The target is an NAD-dependent epimerase/dehydratase domain-containing protein from Chloroflexota.

Target sequence: MMAEYYLRYWNENQGLTFTALRYGNVYGPRQDPNGEAGVISIFARRFLTHEGVRIDWDGEQRKDYVFVGDVARANVQALKRGDNEIFCIGTGRPVSVNEIYQTLAKLTDFEAPITKAPKRPGDIYQAFFECGKAERILAWKPFVSFEEGAKATVDFFRQQA

Starting minibinder sequence: MSDDDDPDARYRIEVRVPQGSVVRYNVPKADLPEAVFEASLEAIGPYADDPRDKGIELRVTRL

Backbone model:
Amino acid sequence: MMAEYYLRYWNENQGLTFTALRYGNVYGPRQDPNGEAGVISIFARRFLTHEGVRIDWDGEQRKDYVFVGDVARANVQALKRGDNEIFCIGTGRPVSVNEIYQTLAKLTDFEAPITKAPKRPGDIYQAFFECGKAERILAWKPFVSFEEGAKATVDFFRQQA
Amino acid sequence: MSDDDDPDARYRIEVRVPQGSVVRYNVPKADLPEAVFEASLEAIGPYADDPRDKGIELRVTRL
């Protein structure tokens, strides 16, 4: 199952209730030395340190990765619109693990050694996101392409060095 | 008619994730969109790409 983030908000002085936002896989430039990391963070660090990566299944499994900056803009739009509504916040363009690999290889000029592994229990081959409601009602759409977001993520980790 | 017309109104913003929160204090109404944006990046970013993240709360309180 795909991980979902759930946003509730209210303005106590304006009497608002809540708007629920169901995110795709949120990624972006940030550091959490004590948290669990997903595939983009793990791969970015390993590419920059010239280490190998593990690719499960055939690497063609896809998730909808949405850049954290675009998620932050959705939170801003929820201040103004969409009371008592549920929105999916994603790009509508799923990205495979193999595409993540190729993008990071290009950005770092390094071809990380690959260790193959079998499908993990519970993995989904492709997750679909329907995001038209967010565009229509929240006036929100993603601005950051996967290549742009991956570059921002890599640049952040470079500055950590 | 409403407090929304008060140019001197100030707000507290909190963006909460399961692992912690970011607070912005004494925010003018005109600055709320930018403050919410920046607080969201600061709170959510460290836990981006973390499958355990459940629930994000935005709270805006007039001071």
């Amino acid at each position: 199952m795909m991980a979902e983030y759930y946003l509730r908000y209210w303005n106590e002085n304006q009497g608002l209730t809540f708007t629920a936002l169901r995110y795709g896989n949120v990624y972006g430039p940030r550091q959490d030395p004590n948290g669990e990391a997903g595939v983009i963070s793990i791969f970015a660090r390993r590419f920059l340190t010239h280490e190998g990566v593990r690719i499960d299944w055939d690497g063609e499994q896809r998730k909808d990765y949405v850049f954290v900056g675009d998620v932050a803009r959705a939170n801003v739009q929820a201040l103004k619109r969409g009371d008592n509504e549920i929105f999916c916040i994603g790009t509508g363009r799923p990205v495979s693990v193999n595409e993540i690999y190729q993008t990071l290889a290009k950005l770092t000029d390094f071809e990380a050694p690959i260790t193959k592994a079998p499908k993990r229990p519970g993995d989904i081959y492709q997750a679909f996101f329907e995001c038209g409601k967010a565009e229509r009602i929240l006036a929100w759409k993603p601005f950051v392409s996967f290549e742009e977001g991956a570059k921002a993520t890599v640049d952040f980790f470079r500055q950590q060095a | 008619m409403s407090d929304d017309d008060d140019p001197d109104a100030r707000y507290r913003i909190e963006v909460r994730v399961p692992q912690g929160s970011v607070v912005r204090y004494n925010v003018p109404k005109a600055d709320l969109p930018e403050a919410v944006f920046e607080a969201s990046l600061e709170a959510i970013g460290p836990y981006a790409d973390d499958p355990r993240d459940k629930g994000i709360e935005l709270r805006v309180t007039r001071l």

All structures and binding outcomes here are in silico predictions from a model, not measurements.

## Step 1: F37→Y

Replacing binder F37→Y gives a predicted gain. The model cannot place the starting design with confidence, but now Y37, in the binder's first helix, rests against target helix residues A72 and R73. Tyrosine keeps the aromatic ring and adds a hydroxyl, which may suit a partly exposed patch beside an arginine. This variant becomes the baseline.

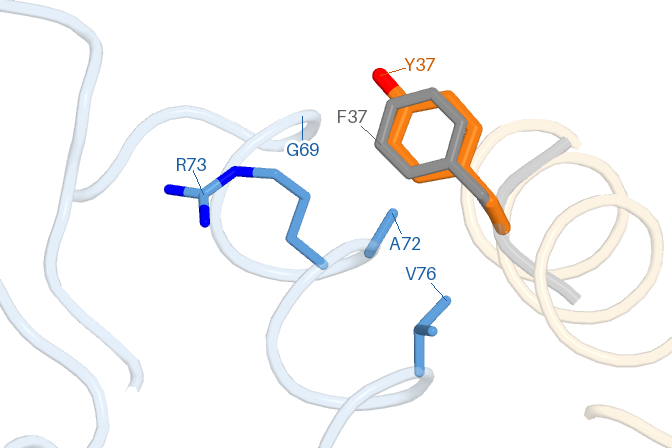
F37→Y near target G69, A72, R73 and V76, with the old side chain in gray, the new one in orange and target residues in blue. Here and below, any dashes link polar atoms that lie close in one sampled model; the text goes by what most predictions agree on, which may be fewer bonds.

## Step 2: K54→R and L58→I

With K54→R and L58→I together, computed binding goes down. In the baseline, binder loop residue K54 has no consistent partner, while L58, in the third strand, only grazes target Y6, L7, N75 and L79. The variant cannot be placed reliably, and this step alone does not show which replacement is responsible. Neither is kept.

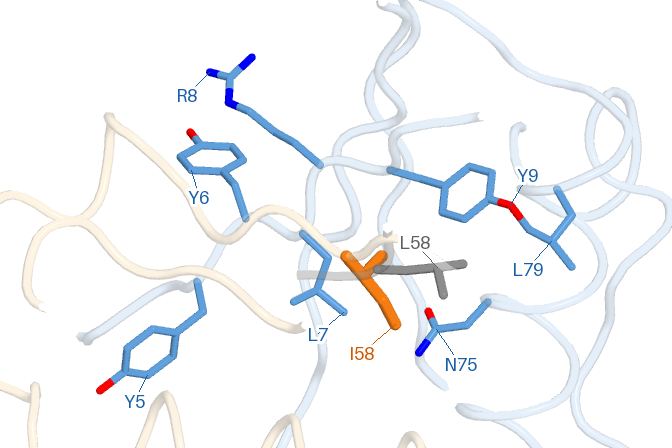
L58→I with target Y5 through Y9, N75 and L79.

## Step 3: K54→R and I56→D

Pairing K54→R with I56→D brings a large predicted gain. The binder shifts position. Its I56 lay against target Y23, whereas D56 hydrogen-bonds to Y23 and N75 and pairs its backbone with target strand residue L21. R54 makes a backbone hydrogen bond with Y23, despite lying near the like charge of target K63. Binder P33 and E57 also reach target L79 and F18, respectively.

The new polar bonds plausibly fix the binder's third strand alongside the target's strand, though neither replacement is tested alone. Both enter the baseline.

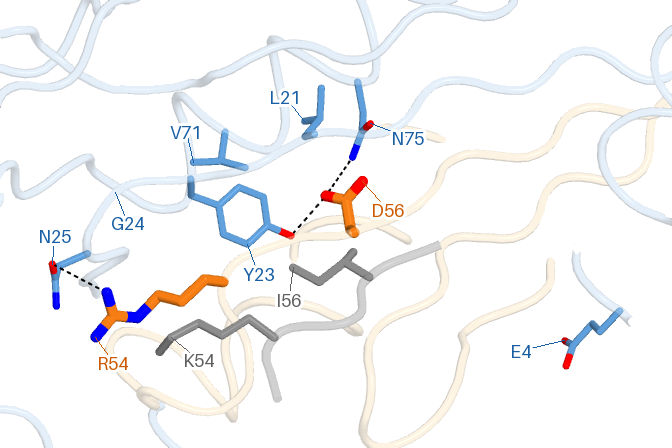
I56→D and K54→R among target residues including L21, Y23, G24 and N75.

## Step 4: R62→I

Predicted binding is much weaker with R62→I. Binder R62, at the end of the third strand, forms a backbone hydrogen bond with target G15, and the variant has no dependable placement. Isoleucine could in principle make the same bond, so that contact does not explain the loss. R62 stays.

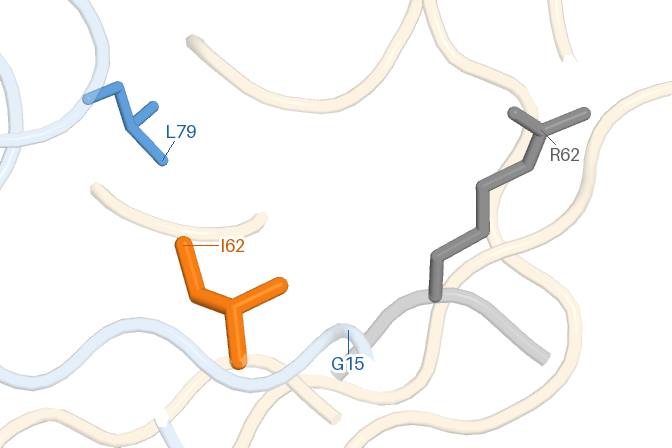
R62→I laid onto the earlier design's pose, with target G15 and L79.

## Step 5: V36→M and A48→F

The combination of V36→M and A48→F underperforms badly in silico. Binder helix residue V36 nestles against target N75, V76 and L79. Loop residue A48 touches target V26 and Y27, and its backbone hydrogen-bonds to Q31. With both side chains enlarged, the model finds no convincing arrangement. Crowding at either site is plausible, and both replacements are dropped.

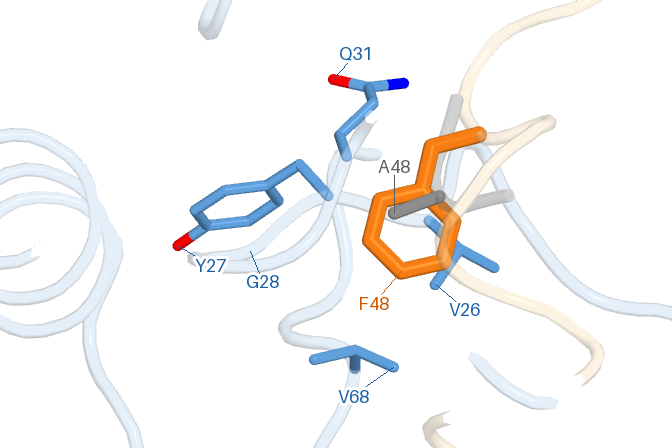
A48→F with target V26, Y27, G28, Q31 and V68.

## Step 6: E57→A

E57→A causes a large predicted loss. In the binder's third strand, E57 lies against target F18, but A57 meets target R8 in a shifted complex. Binder D56 now pairs with target Y6, while R54 and G55 lose their backbone bonds to Y23 and P33 leaves L79. The longer glutamate may help hold the strand in register by covering the F18 ring. The baseline is unchanged.

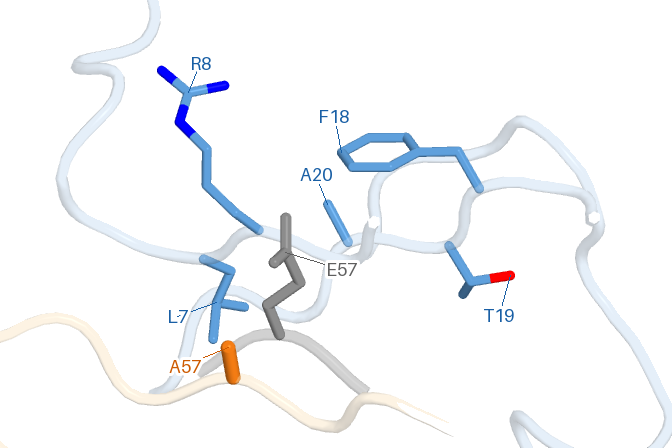
E57→A with target L7, R8, F18, T19 and A20.

## Step 7: G45→N

Computed binding drops sharply with G45→N. At the end of the binder's first helix, G45 brushes target P29, R30, Q31 and V68, whereas N45 keeps no regular contact. The binder moves: P46 trades its backbone bond with target D32 for contact with V26 and Y27, I44 leaves V68, and P33 leaves L79. Glycine's small size or backbone freedom probably suits this turn, and it is retained.

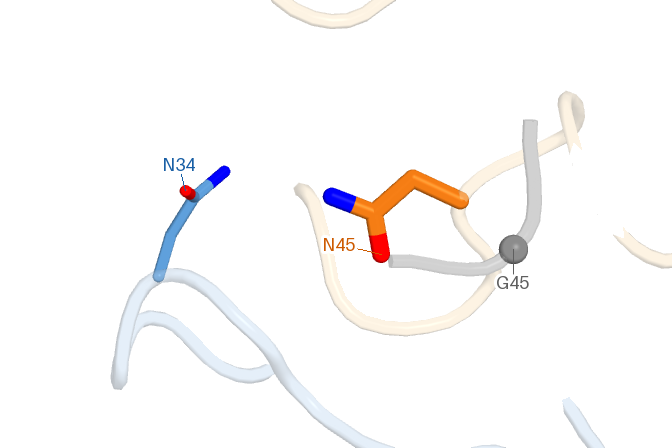
G45→N near target N34, with the old binder laid onto the new pose.

## Step 8: D53→L

D53→L far outperforms the baseline in silico. Binder loop residue D53 only skims target Y23, while leucine settles against both Y23 and V26. A nonpolar side chain likely suits this aromatic and aliphatic patch better than a carboxylate, which is costly to shield from water.

Nearby, binder D49 gains hydrogen bonds to the backbone of target G38 and I40, and contact with S41. Binder A48 gives up target V26, and G55 its bond to Y23. L53 joins the baseline.

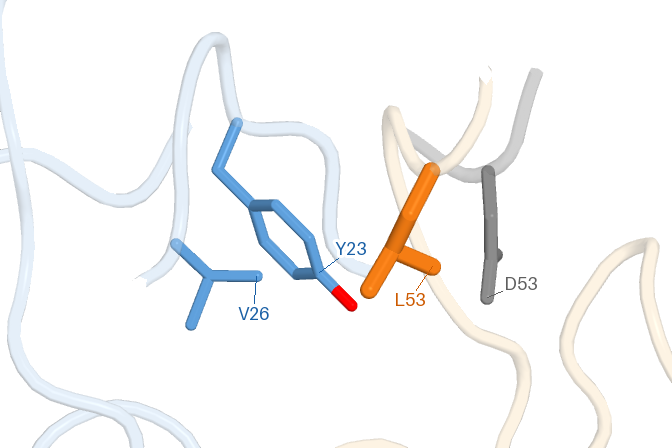
D53→L with target Y23 and V26.

## Step 9: Y37→A and D56→V

Making Y37→A and D56→V together leaves predicted binding far weaker. Binder Y37 covers target A72, R73 and V76, and D56 hydrogen-bonds to target Y23 and N75 beside its backbone pairing with L21. Alanine removes the ring, valine removes the polar group, and the model no longer settles on a complex. Either change could account for this, and neither is carried forward.

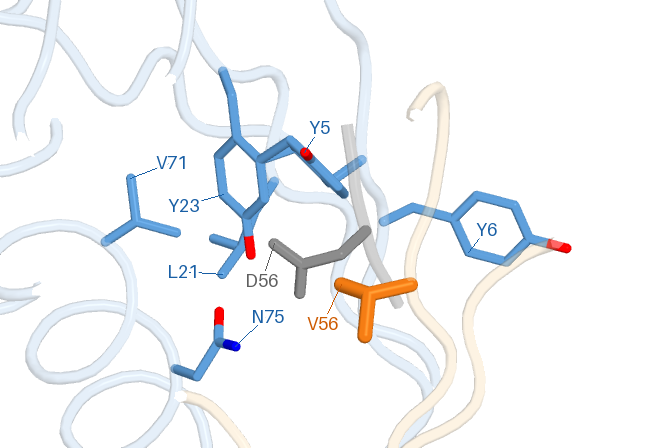
D56→V with target Y5, Y6, L21, Y23, V71 and N75.

## Step 10: R54→M

R54→M leaves computed binding about level. Methionine preserves the backbone hydrogen bond from this binder loop position to target Y23, suggesting that the positive charge is dispensable. New contacts from binder P46, A48 and E57 to target R30, G28 and A20, respectively, bring no clear benefit. The baseline keeps R54.

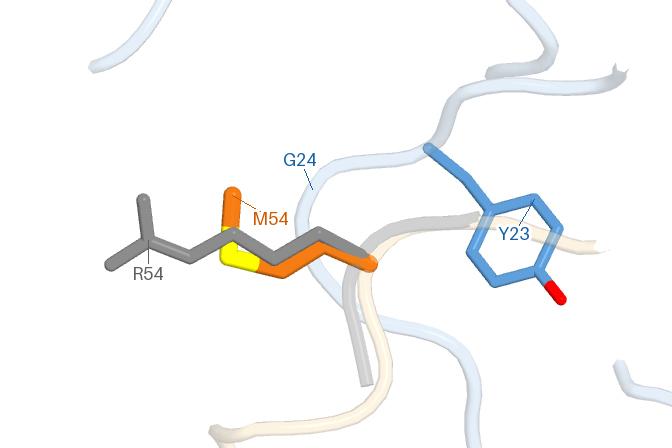
R54→M with target Y23 and G24.

## Step 11: L53→M

With L53→M, predicted binding is essentially unchanged. Binder L53 touches target Y23 and V26, while methionine holds only Y23. Together with step 8, this suggests that nonpolar cover of the Y23 ring matters more than the exact side-chain shape. L53 remains.

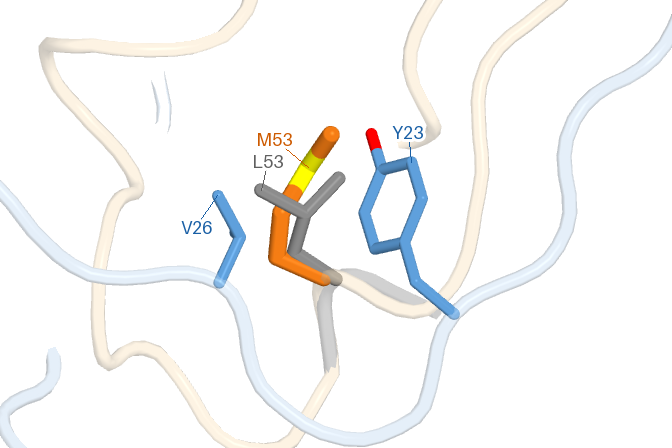
L53→M with target Y23 and V26.

## Step 12: R24→E

A large predicted loss follows R24→E. This position is in the binder's second strand, and neither residue maintains contact with the target. Elsewhere, binder D49 loses its close fit against target S41 and D56 its hydrogen bond to Y23, while A48 regains V26. Direct contacts at position 24 offer no explanation, although reversing the charge might disturb the binder's own structure. R24 is kept.

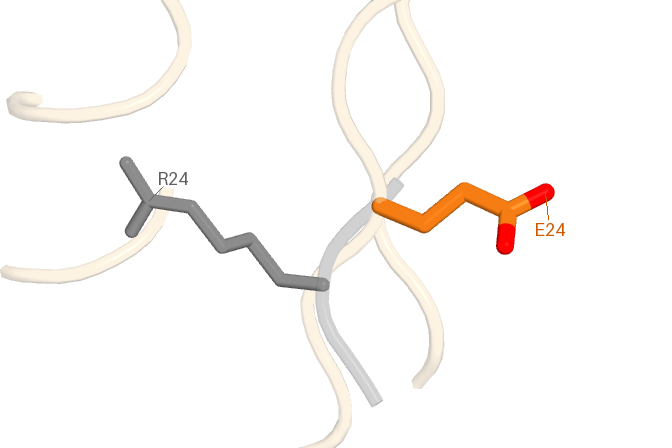
R24→E with the old binder laid onto the new pose and no target residue close enough to draw.

## Step 13: R52→Q

R52→Q performs on a par with the baseline in silico. Binder loop residue R52 leans against target E36, a contact that glutamine does not sustain, while binder A48 picks up target G28. Despite their opposite charges, R52 and E36 appear to contribute little as a pair. The replacement is not adopted.

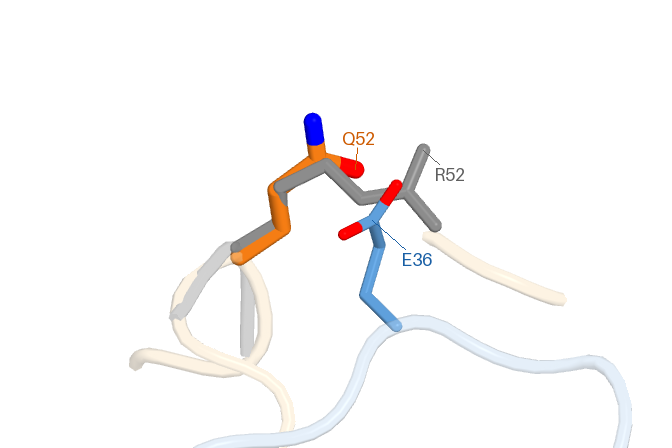
R52→Q with target E36.

## Step 14: D49→L

Computed binding falls steeply with D49→L. Binder loop residue D49 pairs its backbone with target V26 and G38. It also hydrogen-bonds to the backbone of G38, I40 and S41, where a target helix begins, and to the S41 side chain. A carboxylate is well suited to the free amide groups at the start of a helix.

Leucine cannot accept such bonds and lies against target Y23 instead. The binder shifts, with A48 moving from target Y27 to E36 and A37, P33 leaving L79 and D50 leaving E36. D49 stays.

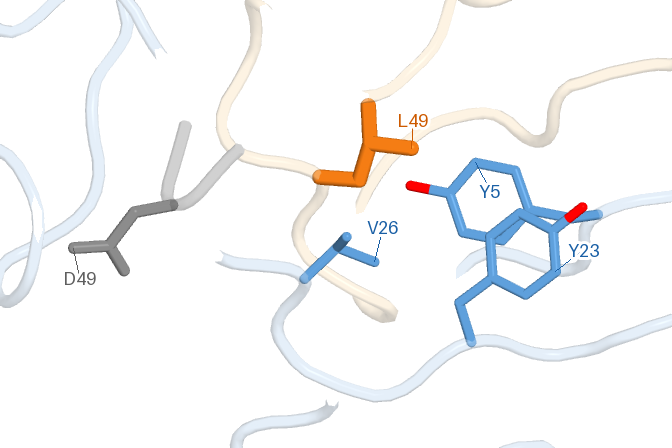
D49→L with target Y5, Y23 and V26, the old binder laid onto the new pose.

## Step 15: S40→E and L58→I

Together, S40→E and L58→I produce a large predicted loss. Binder helix residue S40 sits against target A72 and hydrogen-bonds to N75. Binder L58 also touches N75 and pairs its backbone with target T19. The variant cannot be positioned with confidence. Glutamate may be too large for the serine's site, but the two effects are not separated here. Both replacements are discarded.

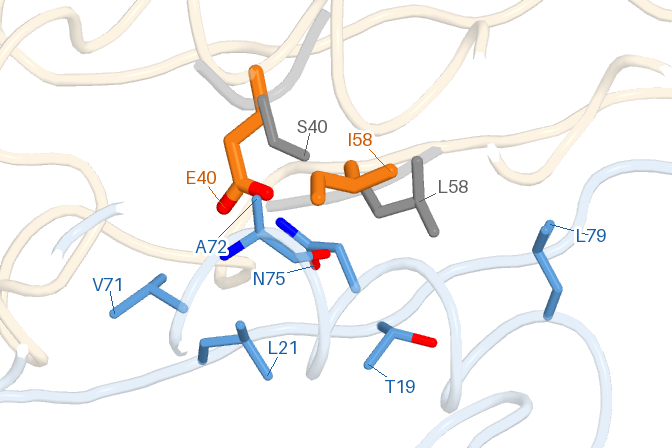
L58→I and S40→E laid onto the earlier design's pose, with target residues including T19, A72 and N75.

## Step 16: D49→Y

Predicted binding is far weaker with D49→Y. Binder Y49 rests on target Y23 and V26, abandoning the aspartate's bonds around G38, I40 and S41, and the binder shifts much as in step 14. Since aliphatic and aromatic replacements behave alike, the site probably calls for a compact hydrogen-bond acceptor. The baseline retains D49.

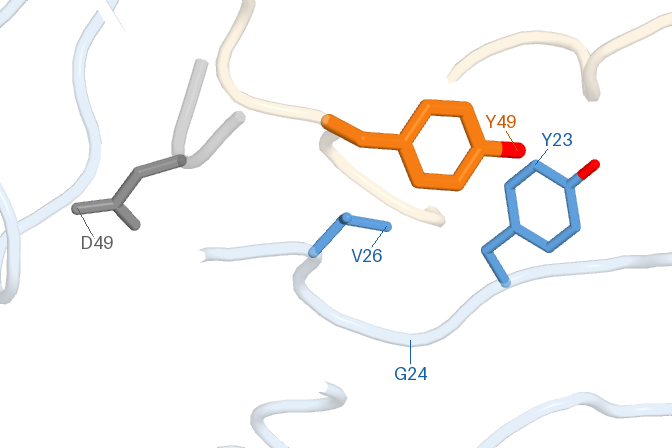
D49→Y with target Y23, G24 and V26, the old binder laid onto the new pose.

## Step 17: L58→I

On its own, L58→I underperforms in silico. The binder strand keeps its backbone bond with target T19, but the side chain now touches T19 in place of N75. Isoleucine branches closer to the backbone and may not reach the target helix as leucine does. The loss is smaller than in step 15, suggesting that S40→E adds a penalty there. L58 is retained.

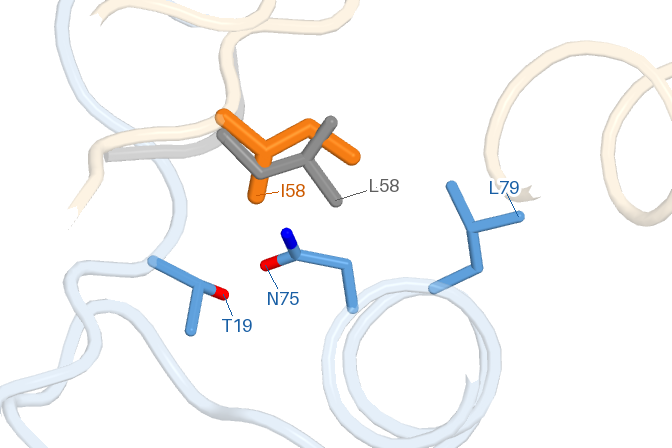
L58→I with target T19, N75 and L79.

## Step 18: R54→L

R54→L makes no appreciable difference to computed binding. Like arginine and methionine, leucine at this binder position keeps the backbone bond with target Y23. This tolerance hints that D56 drives the gain in step 3, although lysine is never tested alongside it. R54 stays.

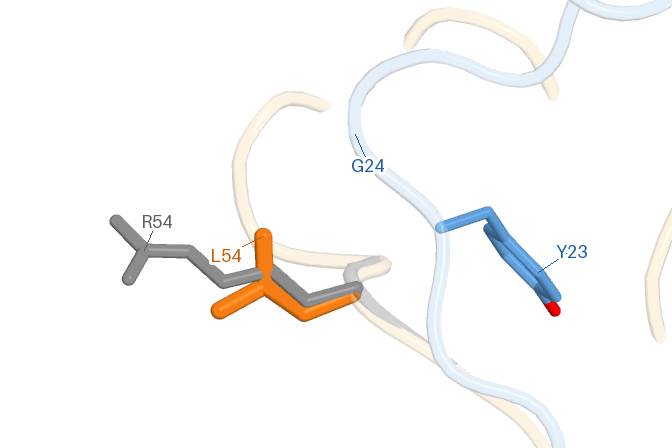
R54→L with target Y23 and G24.

## The resulting design

The best design is the baseline from step 8, carrying F37→Y, D53→L, K54→R and I56→D. Its predicted binding is far stronger than that of the starting design, and its interface is modelled with confidence.

Final sequence: MSDDDDPDARYRIEVRVPQGSVVRYNVPKADLPEAVYEASLEAIGPYADDPRLRGDELRVTRL

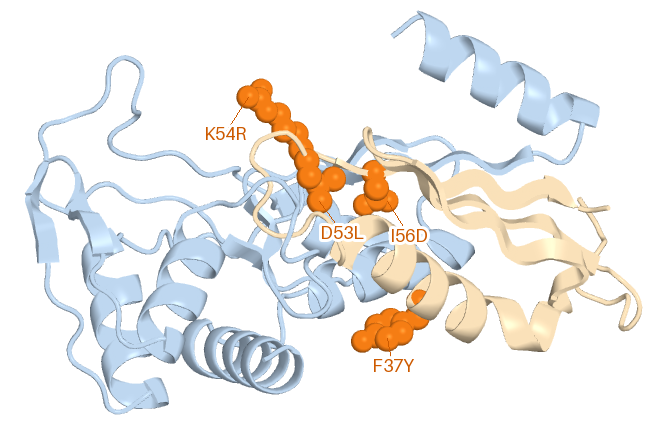
The whole final complex, with the target in pale blue, the binder in pale orange and side chains that differ from the start as orange spheres.

## What the predictions favor

Against the target helix spanning V68 to L79, the predictions favor a largely nonpolar binder face made of P33, V36, Y37, L41 and I44. Tyrosine is preferred to phenylalanine at position 37, and the small, polar S40 supplies a hydrogen bond to target N75.

In the adjoining turn and loop, they favor glycine at binder position 45 and aspartate at 49, which caps the target helix near I40 and S41. Position 53 suits a nonpolar side chain, leucine or methionine, against target Y23. Position 52 tolerates glutamine, and position 54, which binds through its backbone, tolerates methionine or leucine.

Along the target strand, they favor backbone pairing from binder D56, L58, V60 and R62 to target L21, T19, T17 and G15, respectively. The side chains that accompany it are aspartate at 56 for target Y23 and N75, glutamate at 57 against F18, and leucine at 58 reaching N75.

The replacements to avoid are asparagine at binder position 45, bulky nonpolar or aromatic residues at 49, alanine at 57, isoleucine at 58 or 62, and glutamate at 24, even though that position makes no lasting contact with the target. Enlarging positions 36, 40 or 48, removing the ring at 37 and removing the carboxylate at 56 also look unfavorable, but that evidence comes only from paired replacements.